Designing a minibinder against a Micromonospora DUF4262 protein

The target is a DUF4262 domain-containing protein from Micromonospora.

Target sequence: MSTLEHIFIHTQDSLGRVADRIASTVGMKTSVGPENAIYLSRPAQCDPSREVGGEVALNYLAYPSDVPEEQSLLNAYEIMWDFGYTGRNRDIQLTEARKVFEQLSAARLWPATLVGGLDSLVAAWDPNLGLTWFPPGTSPDAVDRPSWQGYLAHLKA

Starting binder sequence: MSLEELFEIVLEKYADRSPEFLKALERLSKSLRKKVELGLLSEEEAIVKFEELVEVVLRRMGYFSN

In silico complex, binder last:
């Protein structure tokens, strides 16, 4: 089970442009890692000696499927930003990720989702439907399609 | 088992795959190692994530082969 949170973003913008807009919107700095990977980070609010953030990359988890039971909301998002906290406390990590997601949503940058680990749909934002905070345990996969289907439909509109 | 040991095992297992697939595995391994160095993941967590992502890459490469 992944111990990072993930913010998925629906956009045709380049990784560099996406990273720059996130950095300016939420107050993070950009750095470059191996293979020209793009990382965003800032001091954690709860403990300035620790950091929050992670890598902005193409969503390599996406794969199209014509089989309804294999479909996932996350397949529609081109960019994945993994989000961690170097203090290794999952509750603090998710709290920081929620604040960042609210900032991105308030700035109305891109349709996006916040996923706890890779299996818990925490939130979605879209300019037509606004921000939704899903009940704990909501899946981004086919089992909970009624909960998120509206967001997928608006990406295609 | 270390992340490096797992990477070597997986490379040997899929040694006959395309250069693009093998490069993707190497990139994934380097990415996960960086996250361990930064303190975003423990080595144990990175190993689990590598196993999960190898399966995803295999499925994705199969999709693009269609």
């Amino acid at each position: 089970m992944s111990t990072l949170e993930h913010i998925f973003i629906h956009t045709q913008d380049s990784l560099g442009r996406v990273a720059d807009r996130i950095a300016s919107t939420v107050g993070m700095k950009t750095s470059v890692g191996p293979e020209n990977a793009i990382y965003l980070s800032r001091p954690a609010q709860c403990d300035p000696s620790r950091e929050v953030g992670g890598e902005v990359a193409l969503n390599y988890l996406a794969y199209p499927s014509d089989v309804p039971e294999e479909q996932s909301l996350l397949n529609a998002y081109e960019i994945m930003w993994d989000f961690g906290y170097t203090g290794r406390n999952r509750d603090i990590q998710l709290t920081e990720a929620r604040k960042v997601f609210e900032q991105l949503s308030a700035a109305r940058l891109w349709p996006a989702t916040l996923v706890g680990g890779l299996d818990s749909l925490v939130a979605a934002w879209d300019p037509n439907l606004g921000l939704t905070w899903f009940p704990p345990g909501t899946s981004p996969d086919a089992v909970d399609r009624p909960s998120w289907q509206g967001y997928l439909a608006h990406l295609k509109a | 088992m270390s992340l490096e040991e797992l990477f070597e095992i997986v490379l040997e297992k899929y040694a006959d795959r395309s250069p693009e697939f093998l490069k993707a595995l190497e990139r994934l391994s380097k990415s996960l190692r960086k996250k361990v160095e930064l303190g975003l993941l423990s080595e144990e967590e990175a190993i689990v994530k590598f196993e999960e992502l190898v399966e995803v890459v295999l499925r994705r490469m199969g999709y693009f082969s269609n």

Every structure and binding outcome described here is a computed prediction, and none has been measured.

The first variant carries L28I, in the binder's second helix, and the mutation is predicted to be tolerated. Neither leucine nor isoleucine makes a steady contact with the target in this design. Moving the branch point of a hydrophobic side chain that is not engaged at the interface apparently costs little and adds little. The starting design remains the incumbent, the best design so far and the one on which each new variant is built.

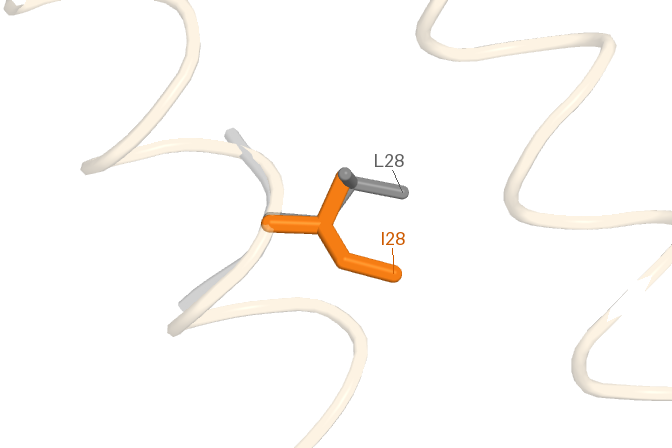
L28I, with no target residue near enough to draw; close-ups show the old side chain in gray, the new one in orange and any target residues in blue. Each close-up shows one of several predicted models, with close polar atoms joined by dashes; the description keeps to bonds found in a majority of the models.

The next variant combines S31Y in the second helix with V56F in the third, and is predicted to bind far worse. In the incumbent, S31 forms a hydrogen bond to target E55, and V56 rests against target L61. The variant cannot be placed reliably on the target, so there are no new contacts to read. Both mutations put a large aromatic ring where a small side chain already reaches the target, which makes crowding a plausible cause, but neither can be blamed individually. Both are dropped.

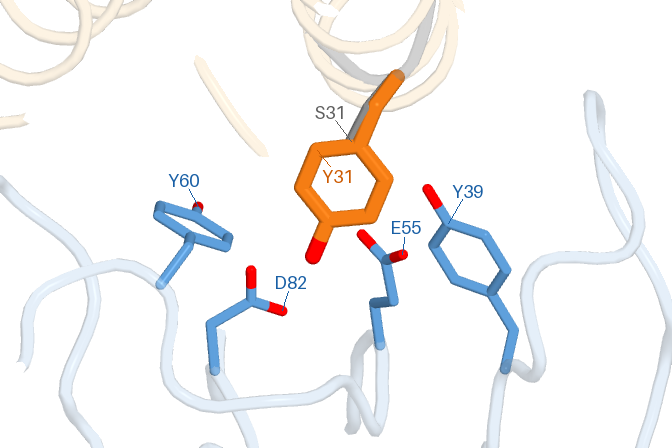
S31Y, with the variant laid onto the earlier design's pose beside target Y39, E55, Y60 and D82.

E52H, in the third helix, leaves predicted binding about the same. The glutamate only grazes target M1, and the histidine only grazes target M1 and L118. With so little contact either way, exchanging a negative charge for a mostly neutral ring seems to matter little, and the incumbent keeps E52.

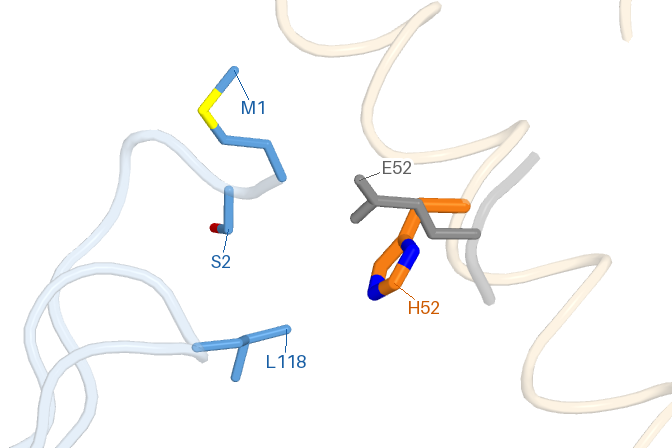
E52H, shown with target M1, S2 and L118.

L40G, in the loop between the binder's second and third helices, is predicted to be damaging. L40 lies against target G84 and makes a backbone hydrogen bond to target R88. G40 holds no steady contact, and the binder sits differently on the target. Glycine removes the side chain and gives the backbone more freedom, which may explain why even the backbone bond disappears. The incumbent stands.

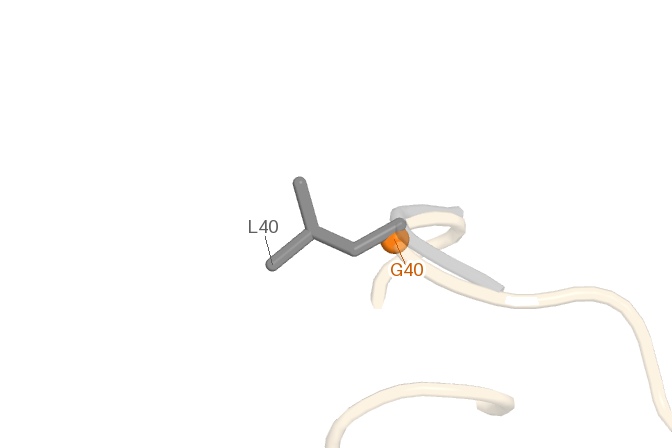
L40G, with the old binder laid onto the new pose and no target residue close enough to draw.

Pairing L40Y in that loop with K49L in the third helix brings a predicted gain. Where leucine packed against target G84, Y40 spreads across target V52, G53, G84, Y85 and T86. Glycines in a strand leave the backbone exposed, and a flat aromatic ring is well suited to covering such a surface. At position 49, a lysine that merely brushed target H6 and L118 becomes a leucine resting on target S2 and L4, giving the latter a nonpolar partner. Binder R27 also acquires a salt bridge to target E55. Both mutations add packing, and their shares of the gain cannot be separated. This variant becomes the incumbent, carrying both forward.

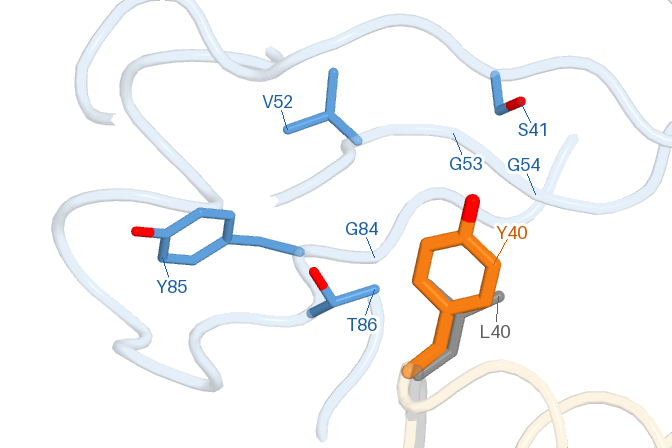
L40Y, shown with target S41, V52, G53, G54, G84, Y85 and T86.

A variant with K35N in the second helix and E45F in the third suffers a large predicted loss. In the incumbent, K35 forms salt bridges with target E55 and D82, donates a hydrogen bond to target Y39, and lies against target L4, Y39 and D82. Binder E45 touches target T3 and pairs with target R88. No dependable binding arrangement emerges for the variant. The short, neutral asparagine and the nonpolar phenylalanine cannot form salt bridges, so the loss of charge pairing is a likely explanation, though it is unclear which site matters more. K35 and E45 stay.

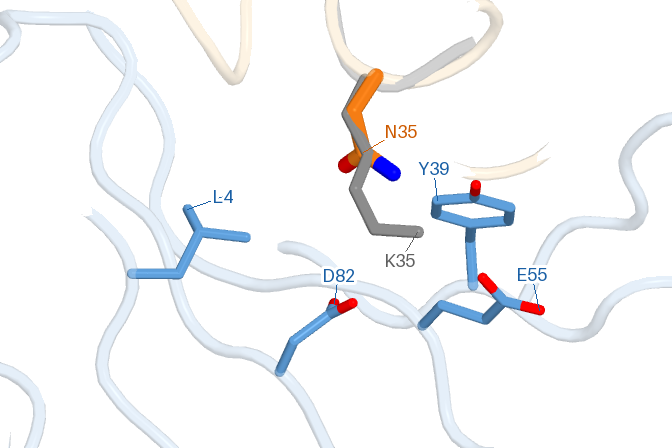
K35N, with the variant superimposed on the earlier design's pose near target L4, Y39, E55 and D82.

A15P, in the loop before the binder's second helix, is predicted to be neutral. Neither residue has a lasting contact with the target. Proline restricts the backbone and often disrupts helices, but this loop appears to accommodate it. With no advantage in view, the mutation is not kept.

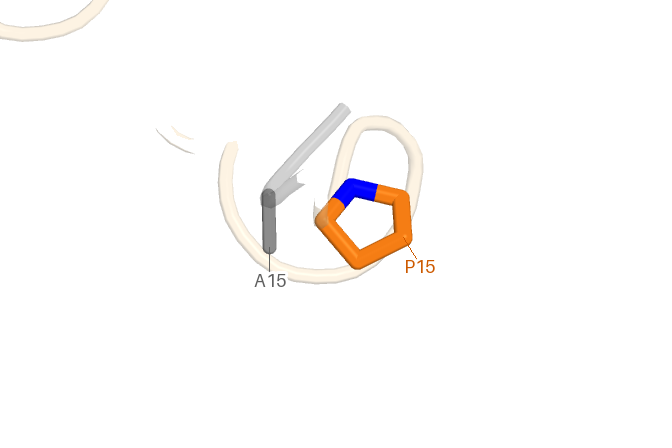
A15P, with no target residue within drawing distance.

The variant L53A, in the third helix, is predicted to bind better. L53 presses against target Y60, L61 and L118, whereas alanine scarcely reaches target L118. New contacts appear farther along the helix, where binder R59 forms a salt bridge with target D141 and binder R60 settles against target S72. One reading is that the bulky leucine holds the helix slightly away from the target, and trimming it lets the far end engage. A residue can touch the target extensively and still be a poorer choice than a smaller one. L53A joins the incumbent.

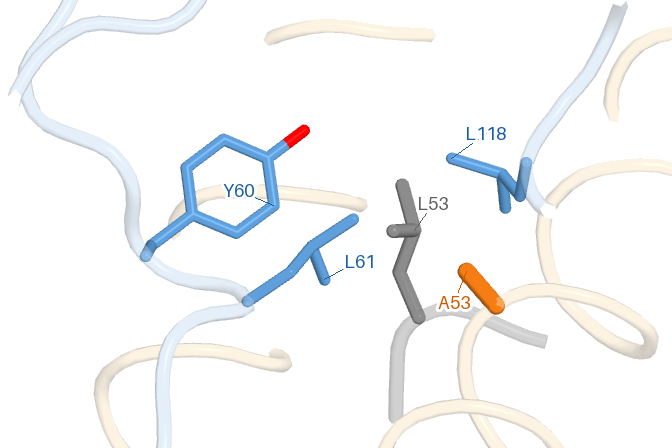
L53A, shown with target Y60, L61 and L118.

Together, E45R and M61Y, at opposite ends of the third helix, are predicted to be severely damaging. Binder E45 had a salt bridge with target R88, while R45 has only a glancing contact with target M1. At position 61, methionine and tyrosine both lie against target Y63. The charge reversal is the more obvious suspect, since it replaces the partner of a target arginine with another positive group. Neither mutation is tested alone, however, so a cost from the tyrosine cannot be excluded. The incumbent is unchanged.

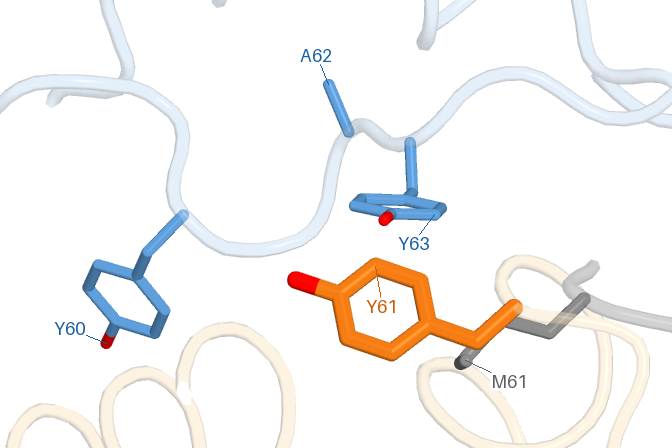
M61Y, shown with target Y60, A62 and Y63.

L28V returns to the second helix and gives a predicted loss. In the current incumbent, unlike the starting design, L28 rests on target Y60. Valine keeps that contact, but binder K35 loses its packing against target L4. The shorter side chain may fill the space less well and subtly shift the helix. This would be compatible with the tolerance of isoleucine, which is as large as leucine, although that was tested before the position engaged the target. Valine is not adopted.

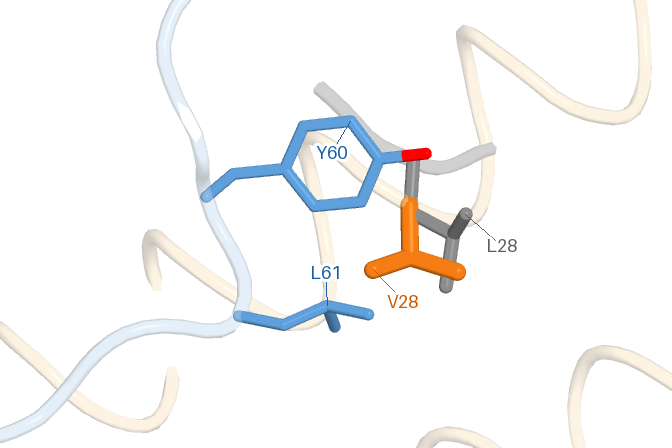
L28V, shown with target Y60 and L61.

With R60K, near the end of the third helix, the design is predicted to bind worse. The arginine lies against target S72, donates a hydrogen bond to the backbone of target L118 and forms a salt bridge with target D141. Lysine instead bonds to the backbone of target Y60 and A62 and touches the latter. Binder R27 gains a hydrogen bond to target Y60, but binder L28, L49 and R59 lose their respective contacts with target Y60, L118 and D141. Keeping the positive charge is apparently not enough. Arginine's broad guanidinium group can hold several partners at once, in a geometry that lysine's single amino group probably cannot reproduce. R60 stays.

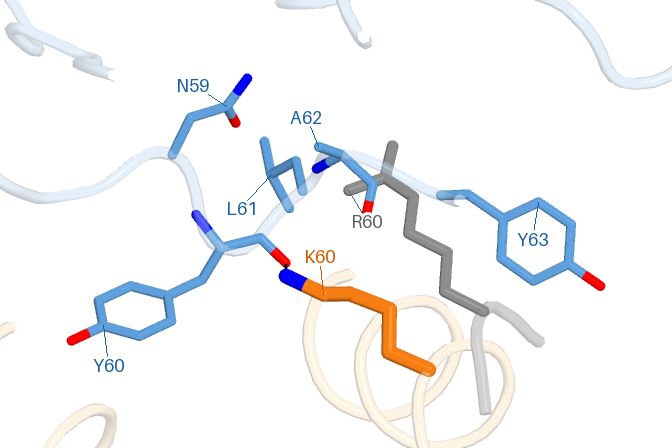
R60K, with the old binder laid onto the new pose beside target N59, Y60, L61, A62 and Y63.

L28F, in the second helix, is predicted to be advantageous. Leucine reaches only target Y60, while phenylalanine contacts target Y60, L61 and L118. These are the residues that binder L53 covered before it was shortened, so the ring may be filling the same hydrophobic patch from a more suitable direction. Elsewhere, binder E52 gains a hydrogen bond to the backbone of target L118, and binder K35 trades packing on target L4 for packing on target Y39. Size offers a consistent reading of position 28, with a predicted loss for the smaller valine, no change for isoleucine in the starting design, and a predicted gain for the larger phenylalanine. The F28 variant becomes the incumbent.

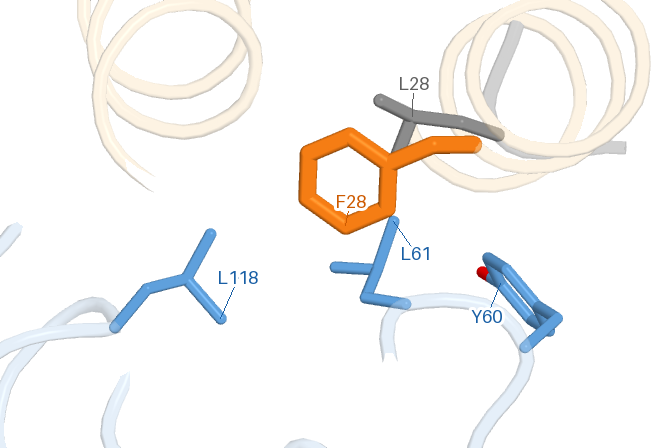
L28F, shown with target Y60, L61 and L118.

E20D, at the beginning of the second helix, makes no appreciable difference to predicted binding. E20 lies against target Y63 and forms a backbone hydrogen bond with it. The shorter aspartate hardly meets that tyrosine, and binder A24 also loses contact with target Y60. The contacts alone do not explain why these losses are tolerated. The incumbent retains E20.

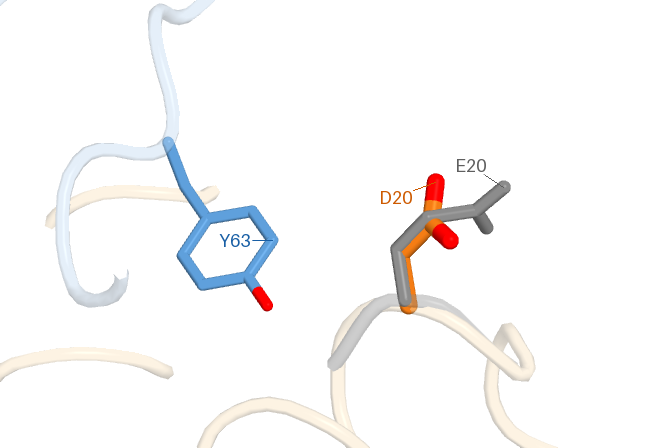
E20D, shown with target Y63.

One turn along the same helix, A24M is predicted to be damaging. The alanine fits against both Y60 and Y63 of the target, but methionine keeps only the Y60 contact. The changes extend further, as binder F28 loses target L61, binder K35 loses its packing on target Y39, and binder E52 loses its bond to the backbone of target L118. A long side chain where a methyl group already fits probably pushes the helix out of position. A24 is kept.

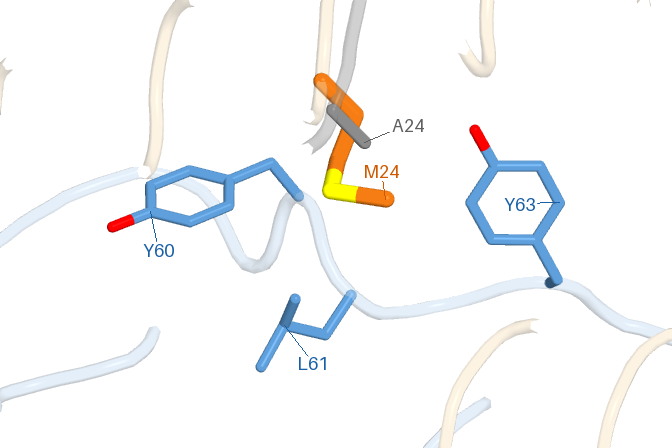
A24M, shown with target Y60, L61 and Y63.

L49I, in the third helix, produces a predicted loss. Leucine spans target L4 and L118, two hydrophobic side chains, whereas isoleucine meets the more polar S2 and T3 of the target. Binder L41 loses contact with target T3, and the hydrogen bond from binder E52 to target L118 disappears. The two isomers have the same volume, so shape is the likely issue: isoleucine branches next to the backbone and may be unable to place its bulk between the two target leucines. The incumbent stands.

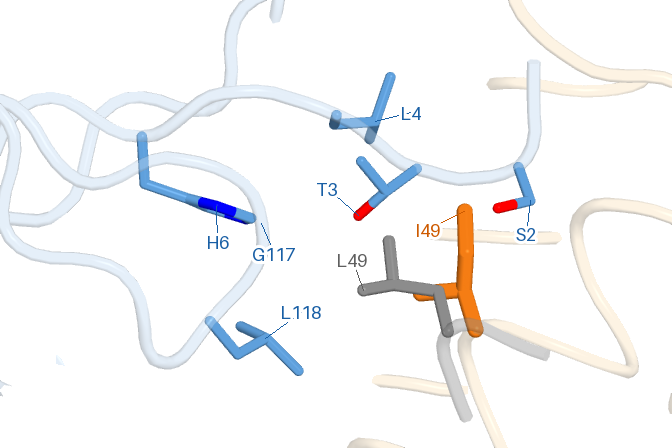
L49I, shown with target S2, T3, L4, H6, G117 and L118.

The variant L49M is likewise predicted to bind worse than the incumbent. Methionine keeps the contact with target L4 but gives up target L118. Binder K35 picks up target L4, while binder A24 loses target Y60. Binder E52 again loses its bond to the backbone of target L118, and although it also moves away from the like charge of target D119, that relief does not appear to compensate. Taken with isoleucine, this suggests that hydrophobicity alone is insufficient at position 49, and that leucine's shape lets it reach both partners. L49 stays.

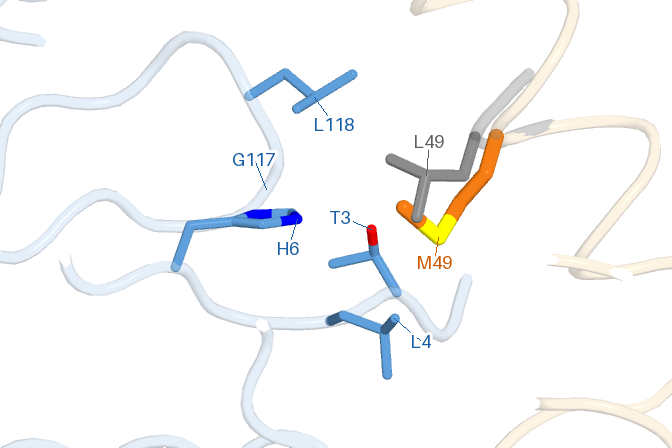
L49M, shown with target T3, L4, H6, G117 and L118.

F21N, early in the second helix, brings a large predicted loss. The phenylalanine only skims target Y63, and the asparagine actually makes fuller contact with it. Binder L49 gains a contact with target H6, and binder R60 a hydrogen bond to target N75. Against this, binder E20 loses its backbone bond to target Y63, binder F28 loses target L61, and binder R60 loses its bond to the backbone of target L118. These exchanges do not readily account for the size of the effect. F21 may help hold the binder's own helices together, a job that a small polar residue would do poorly. The mutation is discarded.

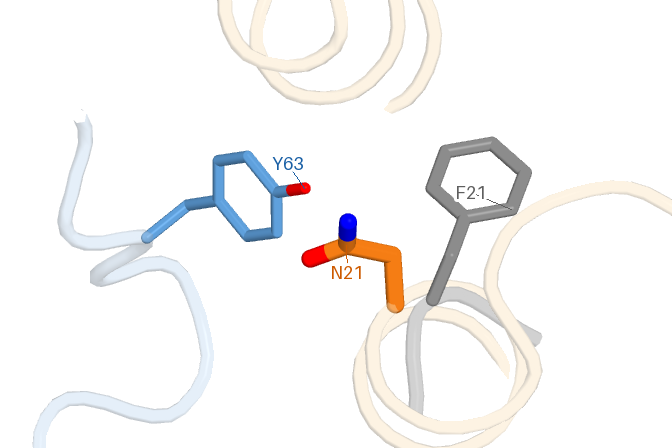
F21N, shown with target Y63.

The best design overall carries L28F, L40Y, K49L and L53A, and is predicted to bind far better than the starting design, with a confidently modelled interface.

Final binder sequence: MSLEELFEIVLEKYADRSPEFLKALERFSKSLRKKVELGYLSEEEAIVLFEEAVEVVLRRMGYFSN

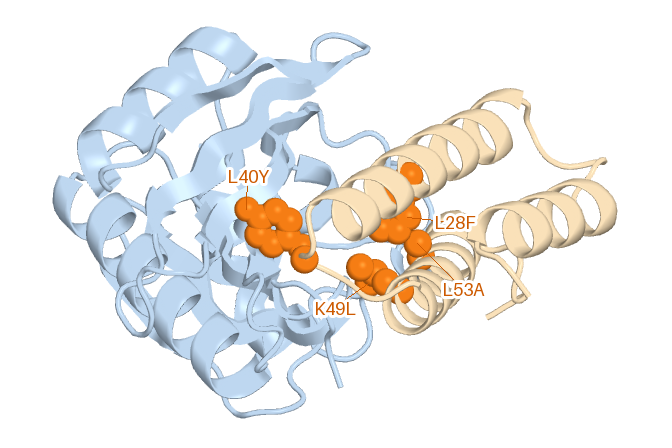
The whole final complex, with the target in pale blue, the binder in pale orange and the side chains that differ from the start as orange spheres.

Against this target, the predictions favor a binder whose second and third helices and connecting loop cover the nonpolar patches with closely fitted side chains. Phenylalanine at position 28 reaches target Y60, L61 and L118, and leucine at 49 spans target L4 and L118. Tyrosine at 40 covers the surface around target G53 and G84, although its predicted benefit is seen only together with K49L. Small residues matter as well, with alanine favored over methionine at 24, beside target Y60 and Y63, and over leucine at 53.

Around this packing, the favored design matches the target's charges. Binder R27, K30 and K35 pair with the acidic E55, E35 and D82 of the target, binder E45 with target R88 and R90, and binder R59 and R60 with target D141. At position 60, arginine is preferred to lysine. The substitutions tried at binder positions 15, 20 and 52 are predicted to be tolerated but offer no gain. The predictions argue against glycine at 40, valine at 28, isoleucine or methionine at 49, and asparagine in place of F21. On the evidence of paired mutations, they also argue against putting large rings at 31 and 56 and against removing or reversing the charges of the binder's salt bridges at 35 and 45.